A tryptophan, next to a proline on one of the target's helices, is the landmark of this site on an EVE domain-containing protein from Bacillaceae. The binder is a 64-residue miniprotein with two helices.

Target sequence: MPQKAYLINTNRSGCPNGRDERDMLANAKCAAYFSPWKEKIKKLQEGDLVFLYSNKRGIIARGVATGVVQAADHEDENGIHWDEEFYMKLYDFDILSSPMPAANICQTAGHKIMFGQTLTPVKAESGKAIWDEITRHYINT

Starting binder: SEEEREEIYNTLATIKDILYDAVRFNHSVVKESSSEEAKEISRELIPIIEKIASRVLKMMEELQ

A model of the two together, with the target as the first chain:
Amino acid sequence: MPQKAYLINTNRSGCPNGRDERDMLANAKCAAYFSPWKEKIKKLQEGDLVFLYSNKRGIIARGVATGVVQAADHEDENGIHWDEEFYMKLYDFDILSSPMPAANICQTAGHKIMFGQTLTPVKAESGKAIWDEITRHYINT
Amino acid sequence: SEEEREEIYNTLATIKDILYDAVRFNHSVVKESSSEEAKEISRELIPIIEKIASRVLKMMEELQ
Repeated sequence: MPQKAYLINTNRSGCPNGRDERDMLANAKCAAYFSPWKEKIKKLQEGDLVFLYSNKRGIIARGVATGVVQAADHEDENGIHWDEEFYMKLYDFDILSSPMPAANICQTAGHKIMFGQTLTPVKAESGKAIWDEITRHYINT
Repeated sequence: SEEEREEIYNTLATIKDILYDAVRFNHSVVKESSSEEAKEISRELIPIIEKIASRVLKMMEELQ
């Protein structure tokens, strides 16, 4: 299977204090929550390039899909459980020194990208260009 | 036009965010409420909201 590339929206404002986004960064994973959003994680195959996109900031982290989808129970601050997260651990996980803004993503990709979806496919060559741009300018800076 | 397509997409994205918040809220009602009547209402709402959210996501995909 040829390597594909995806943006995963962390839905930062979709939970109190950006909890879900922080959890993804802390655990080197991509995730989505509740049906039908969580099912989008199943589209990722081992080796796919994954970029975590934070609304109003840009790409904040990247990694390579492990291909293994897992479900998690979460407790809120009241100890209430729900099994509404699907996630995938990422190889070669890097948190960017600063976010790569939407304008720079589109410029590097060579076409306009709309960032509102949970999972946004990116052309393979554009995904490689974004990955390389991150390595050059957004890691260890 | 490209501008019209983008405006439609952004409207759908806003609707999607509202639906996401509604799903999260209704799950919390089912799990936390002391009212069995409220829980039952929320149990009924969740699959309805999920179905509409699936339609919205498909429409957004078709525009991108």

That tryptophan is target W37. Each candidate edits the parent, meaning the best design so far. All structures and binding changes are computed predictions, not measurements.

## Candidate 1

Q: What does E32F+A53V do, with one edit on each helix?

A: The predicted effect is strongly negative. Binder E32 only grazes target N78, while binder A53 rests against target P36 and W37. After the edits, the binder cannot be placed reliably. Valine's branched side chain may crowd those rings, though the new phenylalanine could also be responsible.

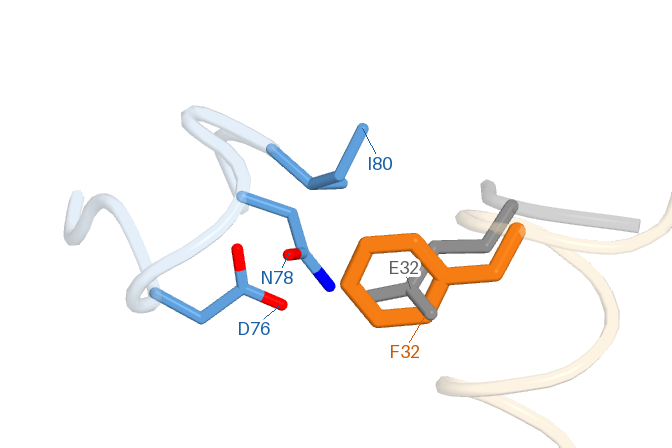
E32F is overlaid on the parent's pose, with the old side chain gray, the new one orange and target D76, N78 and I80 blue. Here and below, any dashes link polar atoms that lie close in one sampled model; the description keeps to bonds found in a majority of the models.

## Candidate 2

Q: How does K16F+S54M fare?

A: It is expected to hurt. On helix 1, binder K16 touches target W37 and hydrogen-bonds to the target's G116 backbone. F16 lies against target P36, W37 and K40, with a backbone hydrogen bond to W37. On helix 2, M54 keeps serine's contact with target P36. The binder shifts and loses its E6 and Y9 contacts with target K112, M114 and Q117, which may outweigh the new packing.

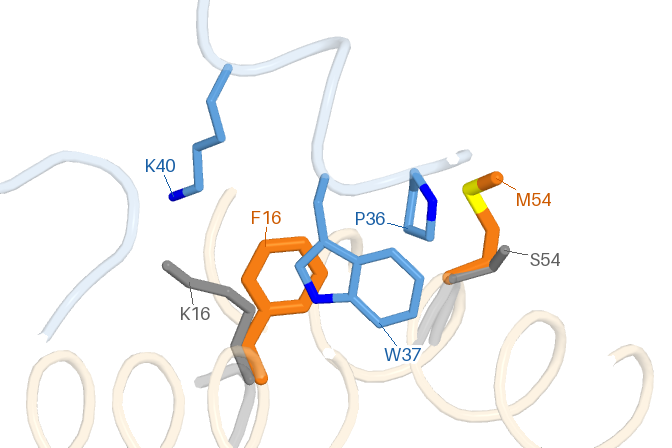
K16F+S54M appears near target P36, W37 and K40, with the old binder overlaid on the new pose.

## Candidate 3

Q: What happens when V23S+M60Q makes two side chains polar?

A: The pair is predicted to stabilize the complex, and this design becomes the parent. S23 on helix 1 still meets target F34 and W37, and Q60 on helix 2 still meets target Q117. Elsewhere, binder A13 reaches target G116, binder K16 moves its hydrogen bond to target N11, and binder Y20 bonds to target D20. The gain may come from this resettling, but neither edit can be credited alone.

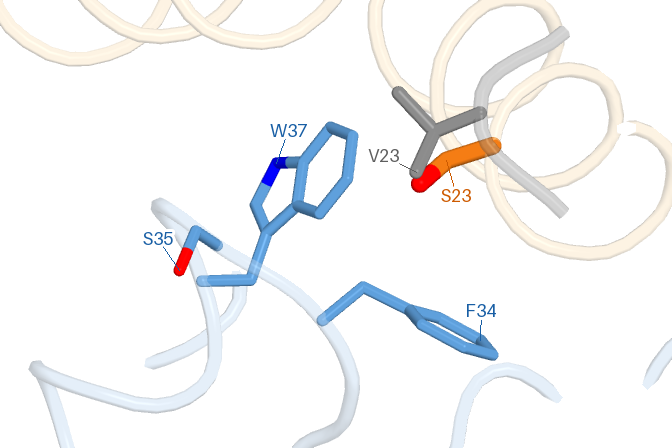
V23S is shown with target F34, S35 and W37.

## Candidate 4

Q: Does Y20H+Q60M help or hurt?

A: It is expected to hurt considerably. Binder Y20, on helix 1, nestles among target N11, Y33, F34 and W37 and hydrogen-bonds to target D20. The smaller histidine keeps W37 and bonds to the Y33 backbone but gives up the rest. Binder position 60 touches target Q117 either way, so losing tyrosine's broad ring and hydroxyl seems the likelier cause.

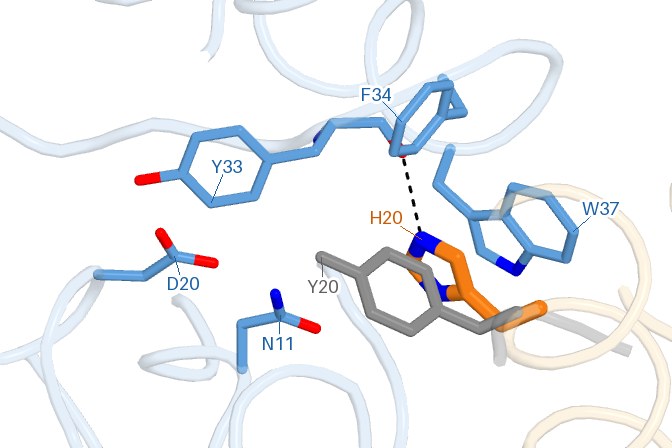
Y20H is shown among target N11, D20, Y33, F34 and W37.

## Candidate 5

Q: What comes of the hydrophobic pair R24M+Q60L?

A: It is predicted to destabilize the complex greatly. Binder R24, on helix 1, lies against target F34, and binder Q60 against target Q117. Removing the positive charge near target R19 might seem useful, yet no dependable arrangement emerges. Arginine may suit the wider neighborhood, which includes acidic target residues.

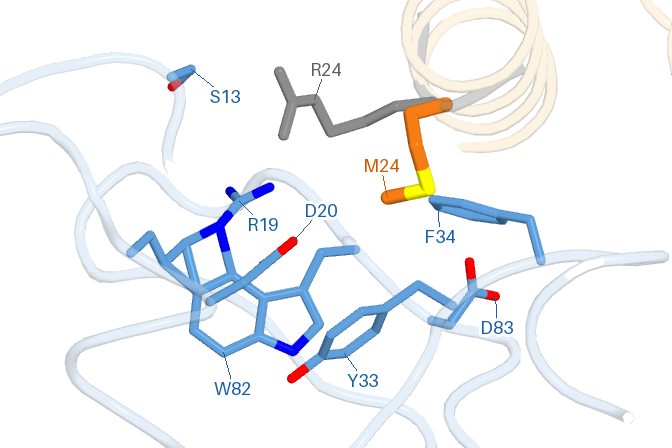
R24M is overlaid on the parent's pose near target R19, D20 and F34.

## Candidate 6

Q: What follows when Y9T+H27D removes two rings from helix 1?

A: The predicted effect is sharply negative. Binder Y9 both leans on and hydrogen-bonds to target M114 and Q117, whereas threonine only touches M114. Binder H27 sits against target F34 and E84. Aspartate keeps F34 and bonds to target H81 but brings a negative charge close to E84. Lost tyrosine contacts and charge repulsion are both plausible costs.

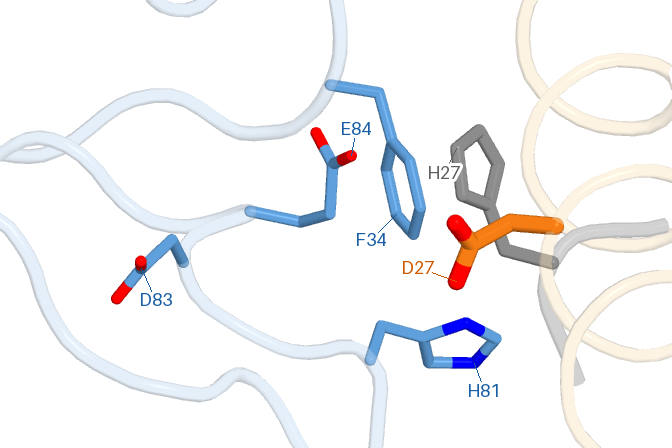
H27D is shown with target F34, H81, D83 and E84.

## Candidate 7

Q: How does L19W+Q64L compare with the parent?

A: It is expected to hurt badly. Binder L19, on helix 1, touches target W37, and the binder's terminal Q64 bonds to target Q117 and meets target P121. The candidate's placement is too uncertain to read new contacts. Tryptophan may be too bulky beside W37, and leucine's side chain cannot hydrogen-bond as glutamine's does.

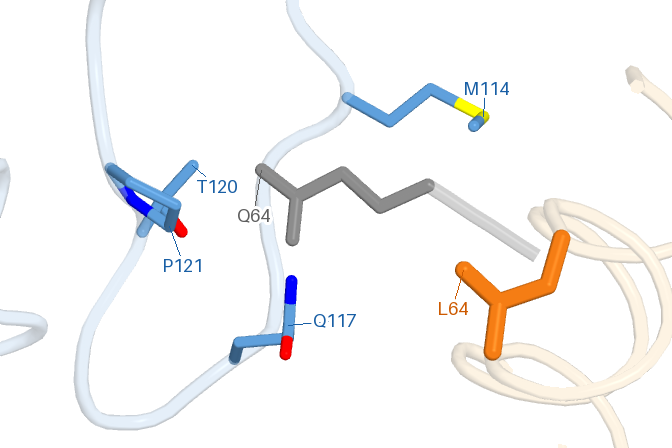
Q64L is overlaid on the parent's pose near target M114, Q117 and P121.

## Candidate 8

Q: What is the outcome of Y20E+Q60M?

A: The predicted effect is strongly negative. Binder E20 bonds to target N11 and touches target W37, but lacks tyrosine's contacts with target Y33, F34 and D20. Binder M60 stays against target Q117. As in candidate 4, this suggests that position 20 needs a large aromatic ring, although the shared Q60M edit prevents a clean separation.

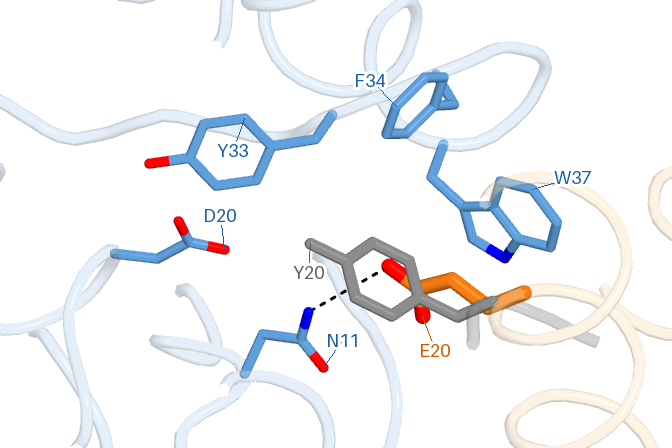
Y20E is shown among target N11, D20, Y33, F34 and W37.

## Candidate 9

Q: What does R24L+K31R do on helix 1?

A: It is predicted to destabilize the complex severely. In the parent, binder R24 meets target F34, while binder K31 forms a salt bridge with target D73 and touches target H81. The candidate has no trustworthy placement. Because K31R preserves charge, suspicion falls more on the loss of R24.

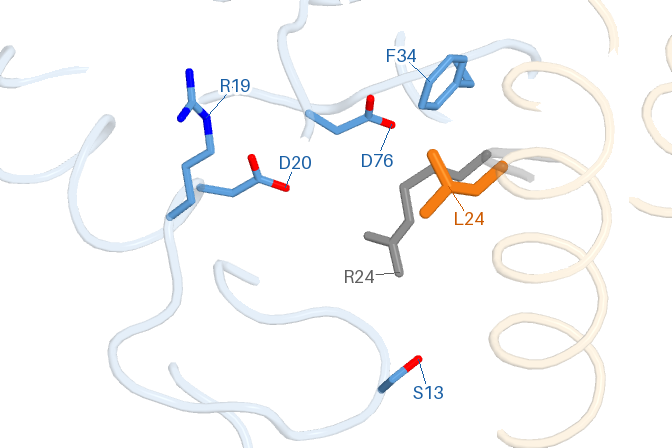
R24L is shown with target R19, D20, F34 and D76.

## Candidate 10

Q: How do the larger side chains of L19W+A53R fare?

A: They are expected to hurt a great deal. Binder L19 and A53 both touch target W37, and A53 also meets target P36. With both enlarged, the prediction cannot settle on a binding position. Crowding around W37 is a reasonable inference, though either edit could cause it.

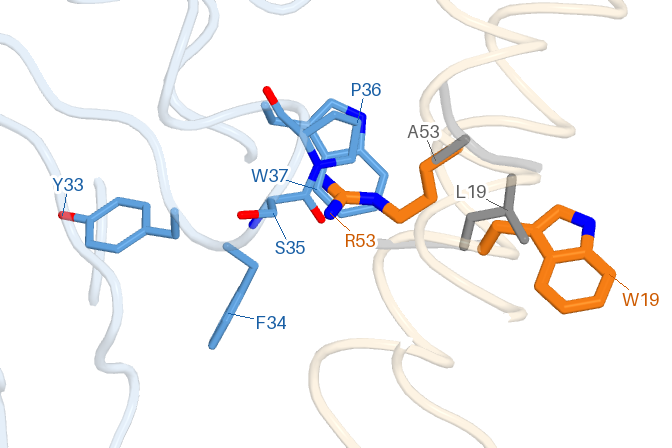
L19W+A53R is overlaid on the parent's pose near target F34, P36 and W37.

## Candidate 11

Q: What about A53I+Q64F?

A: The predicted effect is heavily negative, and the binder's position is uncertain. Isoleucine adds bulk where binder A53 meets target P36 and W37, and phenylalanine removes the amide that bonds to target Q117. Valine, arginine and isoleucine at position 53 all accompany large losses, suggesting a tight space, though each comes with another edit.

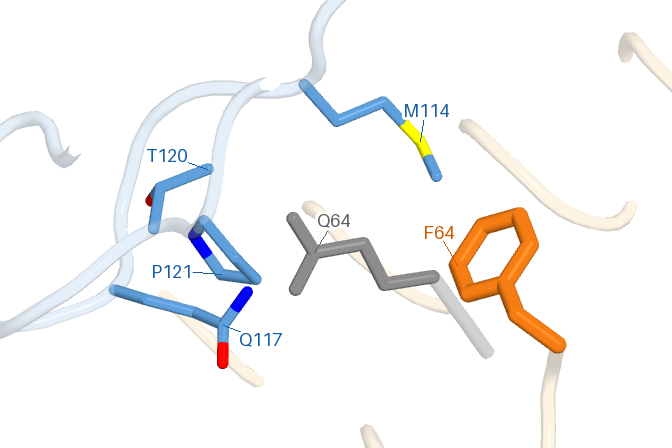
Q64F is overlaid on the parent's pose near target M114, Q117 and P121.

## Candidate 12

Q: Where does E6I+L57Q lead?

A: The predicted effect is positive, and both edits join the parent. On helix 1, I6 trades glutamate's salt bridge to target K112 for nonpolar contact with that residue, while still touching target M114. On helix 2, Q57 only brushes target P36, W37 and K40, where leucine sits snugly.

Binder R24 gains salt bridges to target D76 and E77, and binder Y20 switches its hydrogen bond from target D20 to N11. These changes may contribute, but they also appear in losing candidates, so the contacts explain the gain only partly.

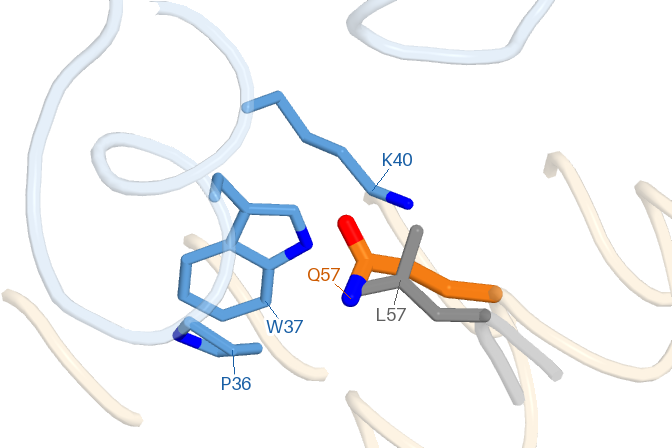
L57Q is shown with target P36, W37 and K40.

## Candidate 13

Q: What do the two isoleucines of K16I+L19I bring?

A: They are predicted to destabilize the complex. Binder I19 keeps leucine's contact with target W37, but I16 only skims the ring that lysine lies against. Binder Y9 and Y20 also lose hydrogen bonds to target M114 and N11, respectively. Lysine's long, flexible chain may fit here better than a branched or aromatic one.

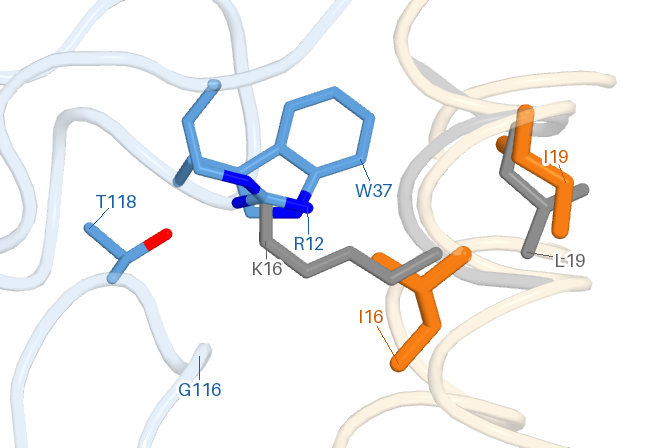
K16I+L19I is shown with target R12, W37, G116 and T118.

## Candidate 14

Q: How does the design respond to Y9R+R24L?

A: The pair is expected to hurt greatly, and no reliable complex emerges. The edits remove the binder tyrosine that engages target M114 and Q117 and the arginine that pairs with target D76 and E77. Leucine cannot form salt bridges, but either loss could account for the result.

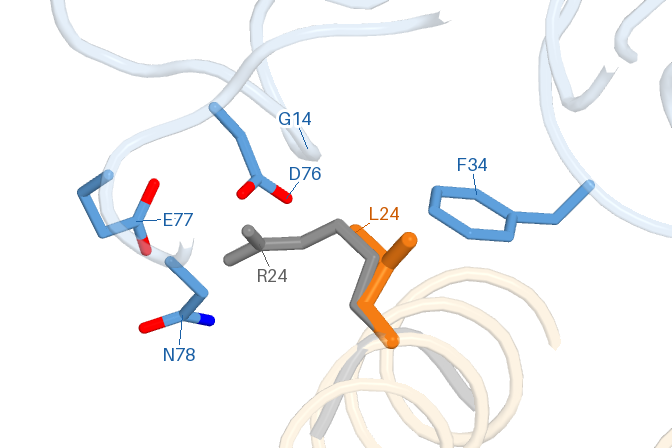
R24L is overlaid on the parent's pose near target F34, D76 and E77.

## Candidate 15

Q: What happens when R5A+Y9V shortens side chains early in helix 1?

A: The predicted effect is negative. Binder R5 hardly reaches target M114, and alanine makes no lasting contact. Binder V9 still touches M114, but loses tyrosine's bond to that backbone and its hold on target Q117. Binder I6 also leaves M114. Y9V gives up more and is probably the costlier edit.

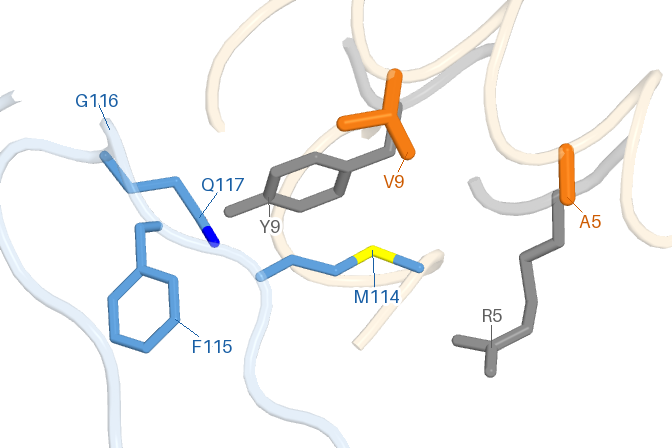
R5A+Y9V is shown with target M114, F115, G116 and Q117.

## Candidate 16

Q: What do the charge changes of E50K+Q57E do on helix 2?

A: They are predicted to destabilize the complex substantially. Binder E57 turns a glancing contact into a salt bridge with target K40, while binder K50 keeps target S35 but loses P36. The binder shifts, breaking its K16 contact with target W37 and hydrogen bonds from its Y9 and Y20. The new charge pairing apparently cannot pay for that disruption.

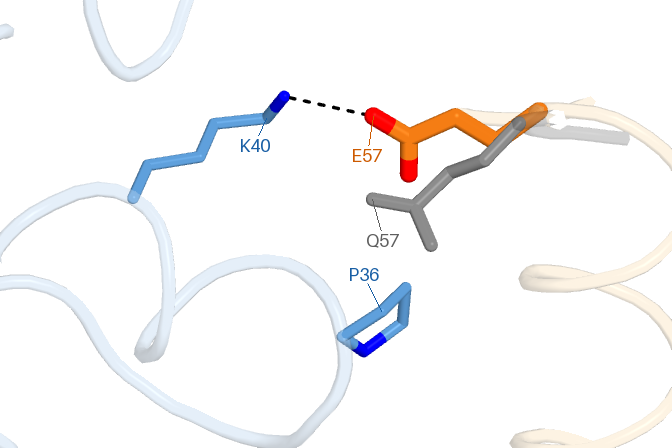
Q57E appears near target P36 and K40, with the old binder overlaid on the new pose.

## Candidate 17

Q: Does R5V+E61T help or hurt?

A: It is expected to hurt badly. Binder position 5 remains at the fringe of target M114, although binder I6 loses its contact there. On helix 2, T61 bonds to target Q117 in place of glutamate's salt bridge with target K40. A short, neutral side chain is probably a poor substitute for that charge pair.

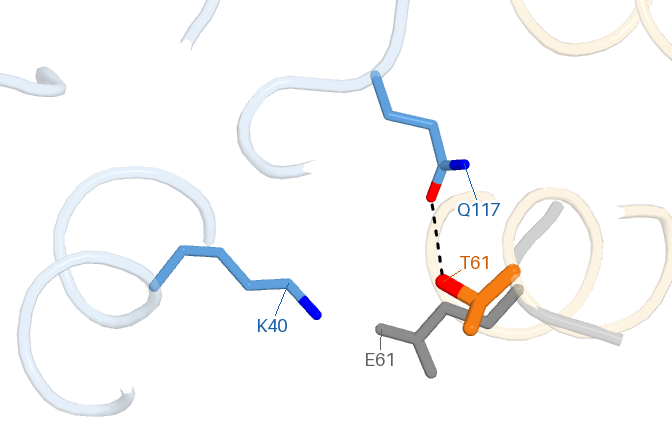
E61T is shown with target K40 and Q117.

## Candidate 18

Q: What results from I41V+Q60L?

A: The predicted effect is about neutral, and the parent stays. Binder position 41, on helix 2, has no persistent target contact with either side chain. Binder L60 meets target Q117 as glutamine does, while binder Y9 trades its bond to the Q117 side chain for nearby backbone bonds. This apparent tolerance of leucine points toward R24M as the trouble in candidate 5.

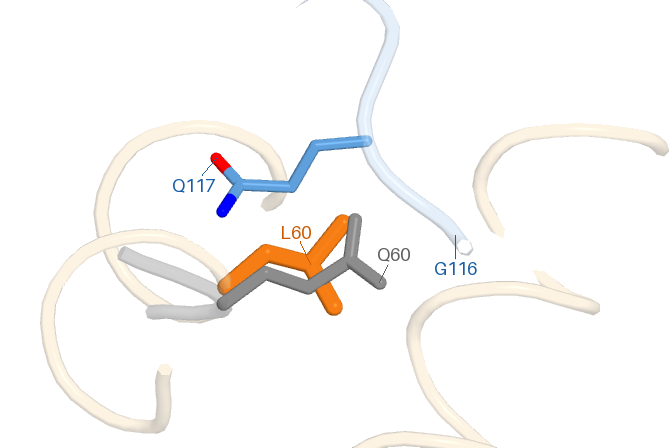
Q60L is shown with target G116 and Q117.

## Candidate 19

Q: How does the double charge reversal R24E+E50K fare?

A: The predicted effect is strongly negative, with no dependable placement. Glutamate replaces the binder arginine that pairs with target D76 and E77 and would probably repel them. E50K, beside target S35 and P36, also features in candidate 16 and may add to the loss.

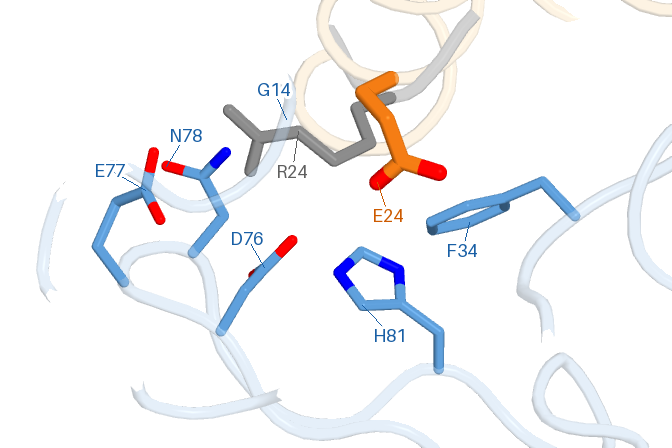
R24E is overlaid on the parent's pose near target F34, D76 and E77.

## The resulting design

The best design is candidate 12, which carries E6I+V23S+L57Q+M60Q. Together these edits are predicted to stabilize the complex greatly relative to the start, and the interface is modelled with confidence.

Final binder: SEEERIEIYNTLATIKDILYDASRFNHSVVKESSSEEAKEISRELIPIIEKIASRVQKMQEELQ

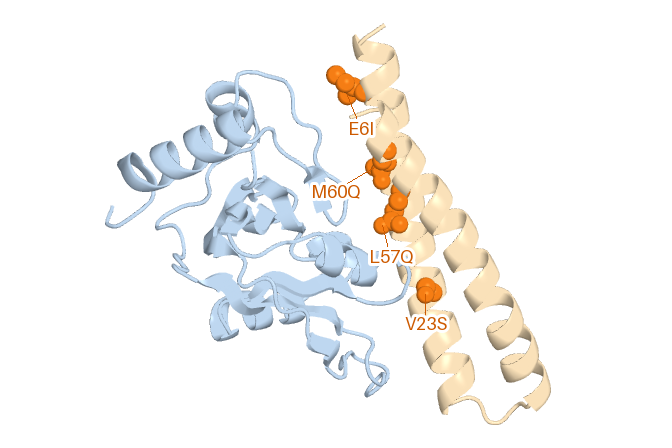
The whole final complex shows the target in pale blue and the binder in pale orange, with side chains that differ from the start as orange spheres.

## What this target wants

The predictions favor a binder that surrounds target W37 without crowding it. Binder K16, L19 and the small S23 approach from helix 1, and the tiny A53 from helix 2. Binder Y20 supplies a broad ring against target Y33, F34 and W37, plus a hydrogen bond to target N11. Another tyrosine, binder Y9, combines packing and hydrogen bonding at target M114 and Q117, with the nonpolar binder I6 alongside.

Around this core, the favored charges are binder R24 facing target D76 and E77, and binder E61 facing target K40. Binder H27 and E50 are retained beside target F34 and S35, respectively. Glutamine is accommodated at binder position 57, glutamine or leucine at 60, and the terminal Q64 offers a hydrogen bond.

Because every edit comes paired, single-position lessons remain inferences. The predictions disfavor extra bulk at binder positions 19 and 53, replacing either tyrosine, hydrophobic substitutes at 16, 24 or 64, an acid near target E84, and removing or reversing the charges at 24, 50 and 61.